The target was the divalent-cation tolerance protein CutA from Planctomycetes bacterium K23_9.

Target sequence: MISMPDTSHDNQLVICMTTTSSLADAQSIAKTLLDLSLAACIQIDGPIQSHYRWDGATHCDDEYRLMIKTVAVSWLRLKECIQKIYPYEEPEIILVPVRDSTSGYRDWVISQTNDGT

Starting minibinder sequence: QTLYELIQALSPEDQAEHREIMDRLIARAAKRDGISSAEARAQLKEEPQLYFPYLLFAYDELYERKARRAGGGSSSSSGPLSEEQRERLYRQQ

Predicted complex (target, then binder):
């Protein structure tokens, strides 16, 4: 049985990974997430090659990968923001928990995502 | 039902508070970008896919504030939108 987490779970550092087909889309996501304090840092990598099979065929696309550093409590709003800015029918958006980090980095991420209103 | 319709269905007091939250978000973004609040608002309105996240964020914040004000109260606690309602909203353009 998993009890409701205390506030430390809400502040667990996480990485959201997603991809876009253009640098402009990645940049728009990054700016909006920072403006709304839904993430502390977004690193954009690319172009990368994405190889996959779909509908019986093999594809290779150039894409841009976003590595989004944030906290667990922001995940729902962050996911929805990405989906709205970049509406694919089945978007590749995944969440990766961060097992550990330096404390200064974790504290900084928390400070950038807990802006209060 | 669209997000704009949901906002229009709020009480006048809640609509005013939603506008206050939006004004604060836009002013903060404008300061970070080194432009006026009027310019930032105009740029966002020209790109509805970027503006919608601000509107929804402010809607969520409004209800979080309302929940805090009703901390031990008896008022309706109709919280934030359900996941299904949210999914319908972000699929609309």
């Amino acid at each position: 049985m998993i009890s409701m987490p205390d506030t430390s779970h809400d502040n667990q550092l996480v990485i959201c990974m997603t991809t876009t087909s253009s640098l402009a889309d990645a940049q728009s996501i990054a700016k909006t997430l920072l403006d709304l304090s839904l993430a502390a840092c977004i690193q954009i990598d690319g172009p990368i090659q994405s190889h996959y099979r779909w509908d019986g065929a093999t594809h290779c696309d150039d894409e841009y990968r976003l590595m989004i550093k944030t906290v667990a409590v922001s995940w729902l709003r962050l996911k929805e923001c990405i989906q709205k800015i970049y509406p694919y029918e089945e978007p590749e958006i995944i969440l990766v928990p961060v097992r550990d980090s330096t404390s200064g980095y974790r504290d900084w991420v928390i400070s950038q995502t807990n802006d209060g209103t | 039902q669209t997000l704009y319709e949901l906002i229009q269905a709020l009480s006048p007091e809640d609509q005013a508070e939603h506008r206050e939250i939006m004004d604060r978000l836009i002013a903060r973004a404008a300061k970070r970008d080194g432009i006026s609040s009027a310019e930032a608002r105009a740029q966002l309105k020209e790109e509805p896919q970027l503006y919608f996240p601000y509107l929804l964020f402010a809607y969520d914040e409004l209800y979080e504030r309302k929940a805090r004000r009703a901390g031990g109260g008896s008022s309706s606690s109709s919280g934030p939108l359900s996941e299904e309602q949210r999914e319908r909203l972000y699929r609309q353009q």

All structures and effects described here were computed predictions, not measurements.

The first variant combined two binder mutations, Y54K and R86K. Y54 had hydrogen-bonded to the target's D35 and rested against its L36, while R86 had formed a salt bridge with its E80. The variant scored far below the starting design and could not be placed reliably on the target. Losing the aromatic ring or the arginine's broad charged tip could have been responsible, but the two were not separated.

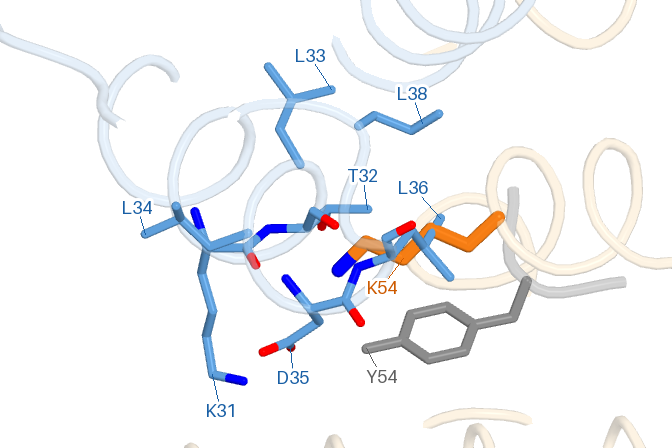
Y54K overlaid on the earlier pose near target K31, T32, D35 and L36, with the old side chain gray, the new one orange and target residues blue. The close-ups each come from a single predicted structure, whose polar contacts are dashed; the text counts only contacts that most of the models share.

Q49N shortened a binder glutamine that lay against the target's I85. Predicted binding was greatly reduced, and no dependable binding position emerged. The amide was retained, so the shorter reach may have mattered in this design.

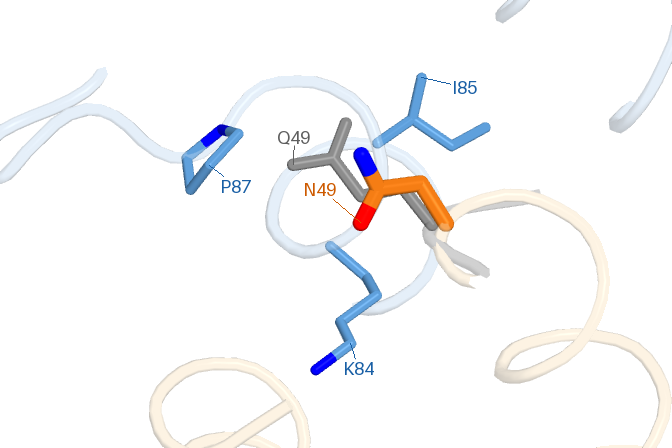
Q49N overlaid on the earlier pose beside target K84, I85 and P87.

F52L replaced an aromatic ring that packed against the target's K84. This variant ranked worse than the starting design. Leucine only grazed K84, and the binder's D60 now sat near the target's similarly charged E80. A broad ring probably covered the lysine's hydrocarbon stem better.

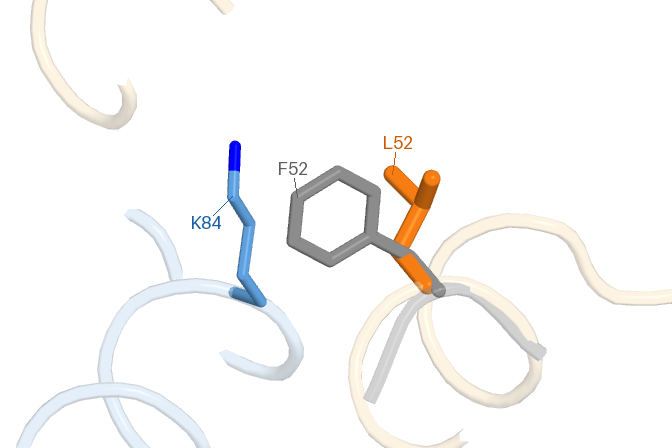
F52L beside target K84.

R32K and E64A were made together. The binder's R32 had hydrogen-bonded to the target backbone at L34 and D35, and its E64 had paired with the target's R77. The variant scored far below the starting design, with its placement left uncertain. Lysine offers fewer hydrogen bonds than arginine and alanine cannot form a salt bridge, so either mutation could have contributed.

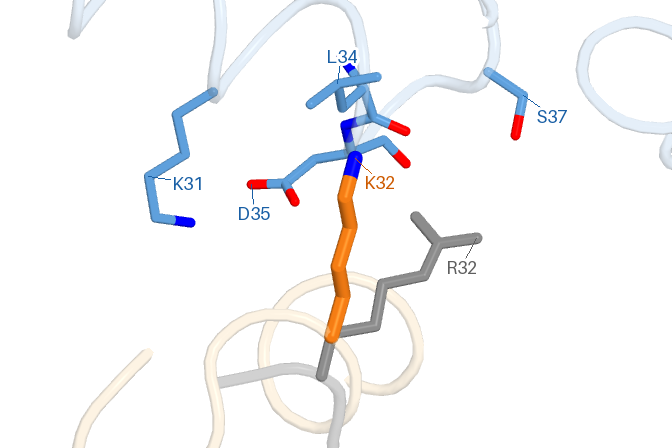
R32K overlaid on the earlier pose near target K31, L34, D35 and S37.

Q49D put a short acid in place of the glutamine touching the target's I85. It ranked far worse, and the prediction settled on no clear arrangement. Since neutral asparagine had also fared badly here, the shared shortening seemed a likelier cause than charge alone.

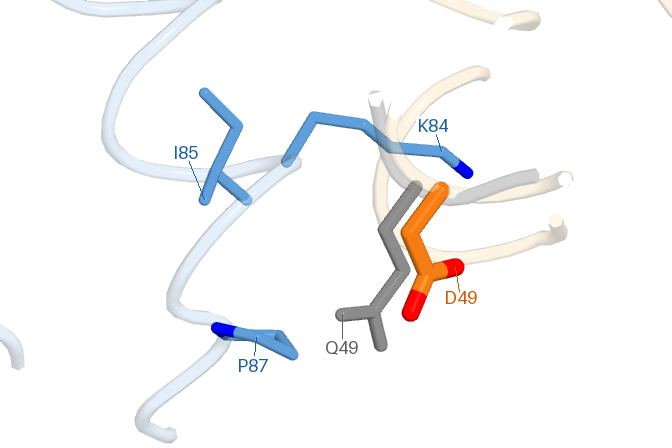
Q49D overlaid on the earlier pose beside target K84, I85 and P87.

E61R reversed the charge of a binder residue resting against T117, the target's C-terminal residue. Predicted binding was improved, and this became the best design so far. The arginine kept that contact and added a hydrogen bond to the T117 backbone. A long, positive hydrogen-bond donor probably suited this tail, with its backbone oxygens and acidic D115, better than glutamate did.

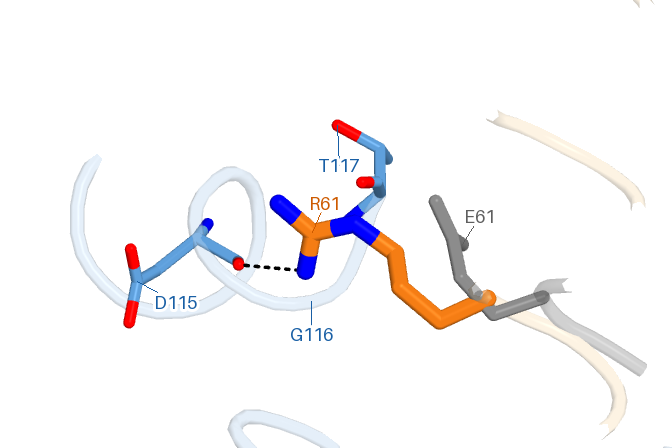
E61R beside target D115, G116 and T117.

A29Y and L50A were then added to the E61R design. The binder's A29 had only brushed the target's D35, whereas L50 had packed against its I85. The pair scored far below the best design so far. The tyrosine reached the target's K31 and D35, but the alanine made only faint contact with its T32 and I85. Lost hydrophobic packing may have outweighed the new contacts, although the bulky tyrosine could itself have been harmful.

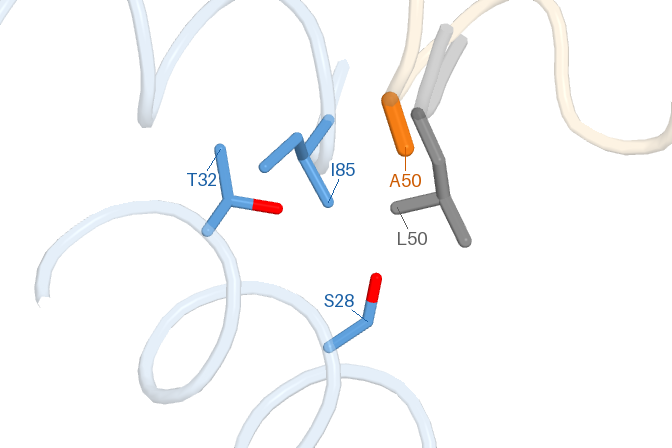
L50A near target S28, T32 and I85.

R32H changed a binder arginine that now formed a salt bridge with the target's D35 and met its K31 through packing and a backbone hydrogen bond. Predicted binding was sharply reduced, with no trustworthy model of the complex. Histidine is shorter and mostly uncharged, so it probably could not serve both partners.

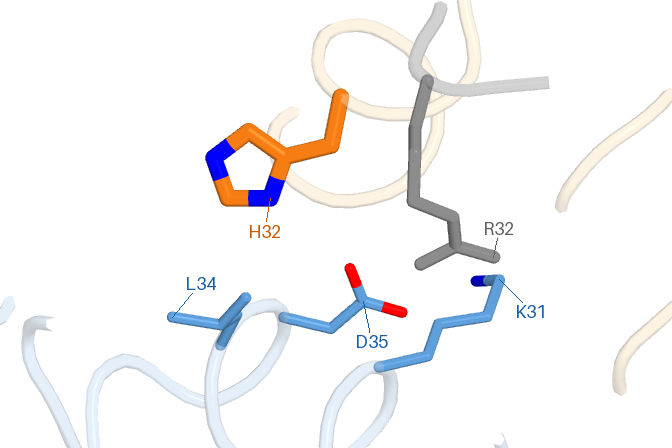
R32H near target K31, L34 and D35.

R28H made the same substitution one helical turn away. The binder's R28 had packed against the target's D35, hydrogen-bonded to that residue's backbone and to S37, and formed a salt bridge with D115. The variant ranked far worse than the best design so far and found no convincing position. Linking these separate parts of the target likely required arginine's length, charge and multiple donors.

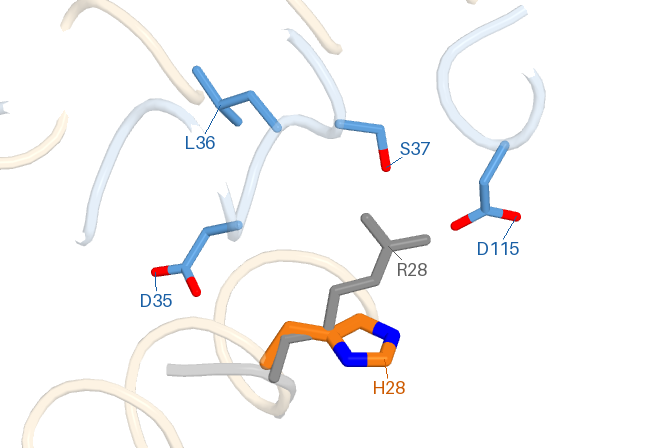
R28H overlaid on the earlier pose near target D35, L36, S37 and D115.

Q49N was tried again, this time alongside E61R, where the glutamine touched both K84 and I85 of the target. It scored above the best design so far and was carried forward. The asparagine packed against K84 alone, which did not explain the gain. A mutation's predicted effect could evidently reverse when the rest of the binder differed by just one residue.

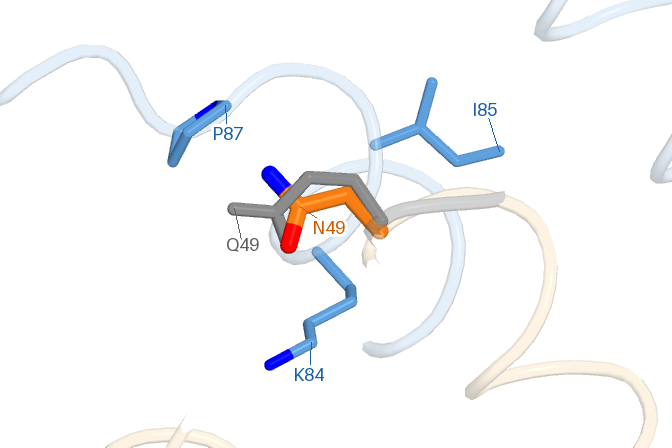
Q49N beside target K84, I85 and P87.

Y54F removed the hydroxyl from a binder tyrosine that lay against the target's T32, D35 and L36 and hydrogen-bonded to D35. Predicted binding was greatly reduced, and the binder's location became uncertain. Because phenylalanine preserves the ring, the result pointed to the hydroxyl's bond with D35.

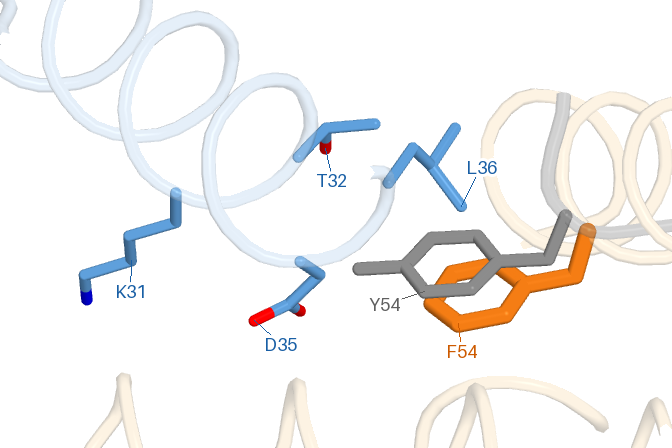
Y54F overlaid on the earlier pose near target K31, T32, D35 and L36.

The next variant paired Y54F with D33N, which neutralized a binder aspartate in marginal contact with the target's K31. It ranked far worse than the best design so far. N33 packed against K31 and hydrogen-bonded to the target's D35, while F54 still touched D35 and L36 but lacked the hydrogen bond. Among other shifts, the binder's R28 traded its salt bridge with the target's D115 for a backbone bond, and R32 let go of K31. Offering D35 a donor from another position apparently did not replace the tyrosine.

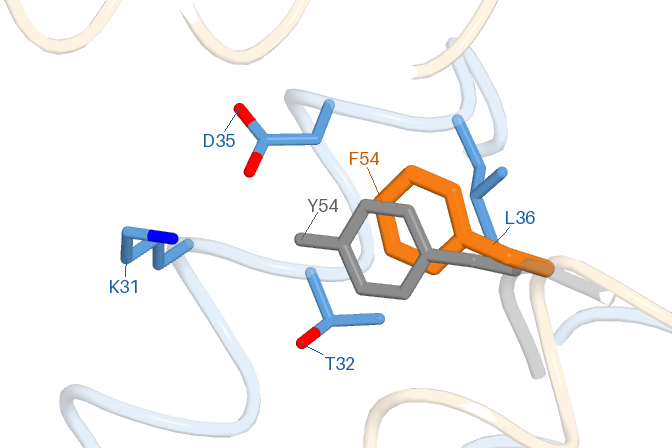
Y54F near target K31, T32, D35 and L36.

D60A removed a binder carboxylate that sat against the target's R77 in a salt bridge. The variant scored far below the best design so far and yielded no reliable complex. Alanine cannot pair with arginine, which suggested that this charge pair helped position the binder.

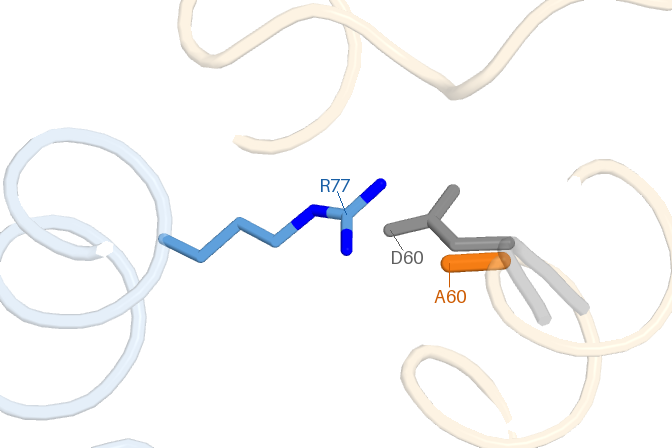
D60A overlaid on the earlier pose beside target R77.

D60E lengthened that same partner of R77 and came with R88A, at a binder position with no persistent target contact. Predicted binding was improved, and both mutations joined E61R and Q49N in the best design so far. E60 kept the salt bridge, while the binder's E64 lost its own with R77 and R86 packed less against the target's E80. The target's T117 gained contacts with the binder's R24, R28 and R65, though it lost one hydrogen bond with R61. The longer acid may have let the binder settle toward the tail, but neither mutation was tested alone.

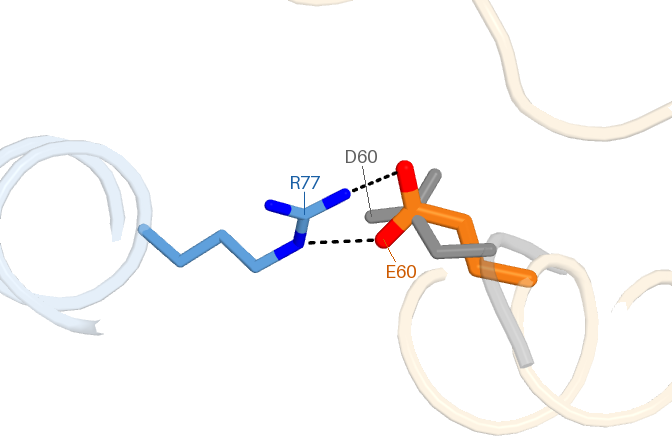
D60E beside target R77.

R65W replaced a binder arginine that hydrogen-bonded to the backbone of the target's T117. It ranked worse than the best design so far. Tryptophan packed against T117 without that bond, and the binder's R24, R28 and R61 each lost a contact with T117, with R61 gaining a salt bridge to the target's D115. The tail seemed better served by a flexible, charged donor than by a large ring.

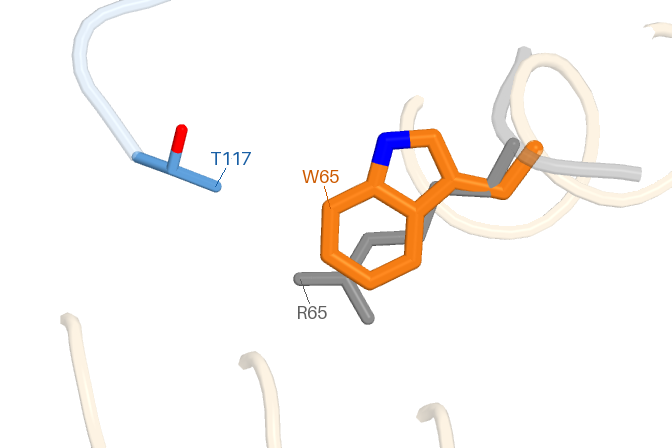
R65W beside target T117.

E60K reversed the charge of the binder's glutamate paired with the target's R77. Predicted binding was sharply reduced, leaving the binder without a well-defined position. Lysine would be expected to repel R77, and together with D60A this supported a need for negative charge here.

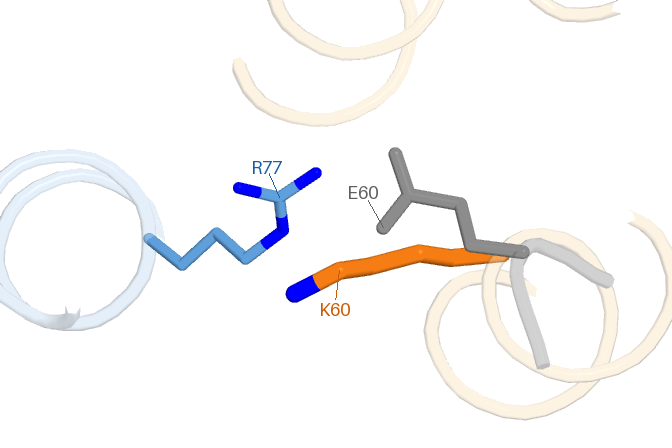
E60K overlaid on the earlier pose beside target R77.

L50I changed the branching of a binder leucine that touched the target's S28 and I85. It ranked about level with the best design so far and was not carried forward. Isoleucine kept the I85 contact but lost S28, suggesting that hydrophobic bulk against I85 mattered more than exact shape.

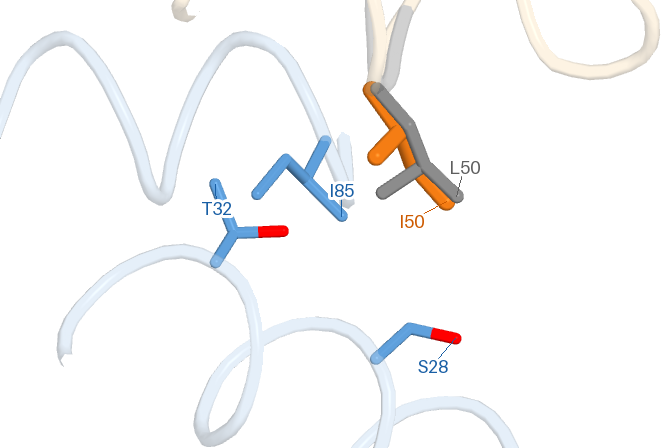
L50I near target S28, T32 and I85.

Y54F was revisited in the design that now included D60E and R88A. The tyrosine still contacted the target's T32, D35 and L36 and hydrogen-bonded to D35. The variant scored far below the best design so far, with no dependable placement. The gains elsewhere had apparently not made the hydroxyl dispensable.

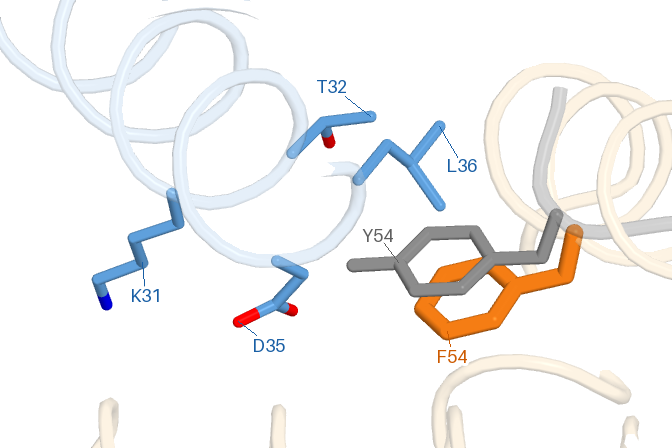
Y54F overlaid on the earlier pose near target K31, T32, D35 and L36.

R86Q neutralized a binder arginine that formed a salt bridge with the target's E80 while lying against its like-charged R77. Predicted binding was reduced. Glutamine made only slight contact with either, and although the binder's E87 moved against E80, its R24 lost touch with the target's T117. The salt bridge and packing were probably worth more than any relief from repulsion.

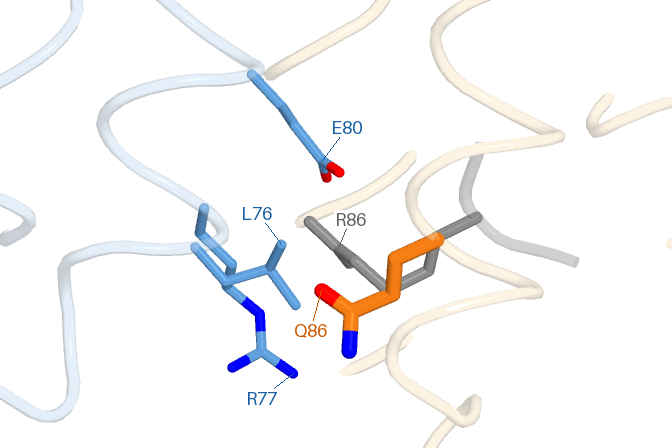
R86Q near target L76, R77 and E80.

The best design overall carried Q49N, D60E, E61R and R88A. It ranked far better than the starting design, and its interface was predicted with confidence.

Final sequence: QTLYELIQALSPEDQAEHREIMDRLIARAAKRDGISSAEARAQLKEEPNLYFPYLLFAYERLYERKARRAGGGSSSSSGPLSEEQREALYRQQ

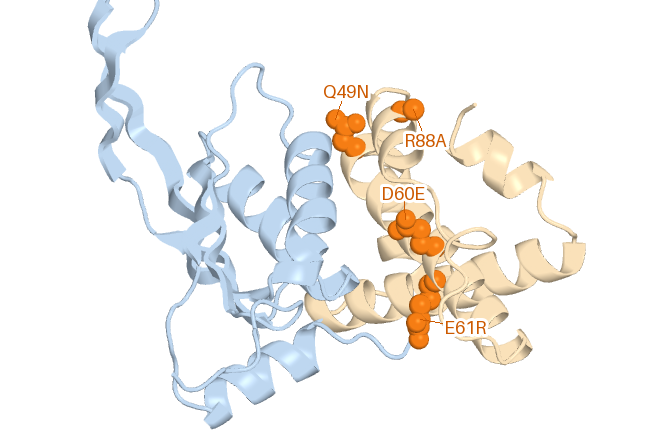
The final complex, with the target pale blue, the binder pale orange and side chains that differ from the start shown as orange spheres.

Overall, the predictions favored a binder that surrounded the target's D35 with hydrogen-bond donors: tyrosine at binder position 54 and arginines at 28 and 32. The neighboring target L36 was covered by the binder's L25, Y54 and F57. Along the target's helix from R77 to I85, the preferred binder residues were an acid at 60 facing R77, arginine at 86 facing E80, an aromatic ring at 52 against K84, and leucine or isoleucine at 50 against I85. The target's tail, D115 to T117, was best met by arginines, particularly at binder positions 61 and 65. Asparagine at 49 was favored in the design carrying E61R, but not in the starting design.

The predictions argued against removing the hydroxyl at binder position 54, putting histidine at 28 or 32, and removing or reversing the charge at 60. Smaller but clear penalties followed leucine at 52, tryptophan at 65 and glutamine at 86.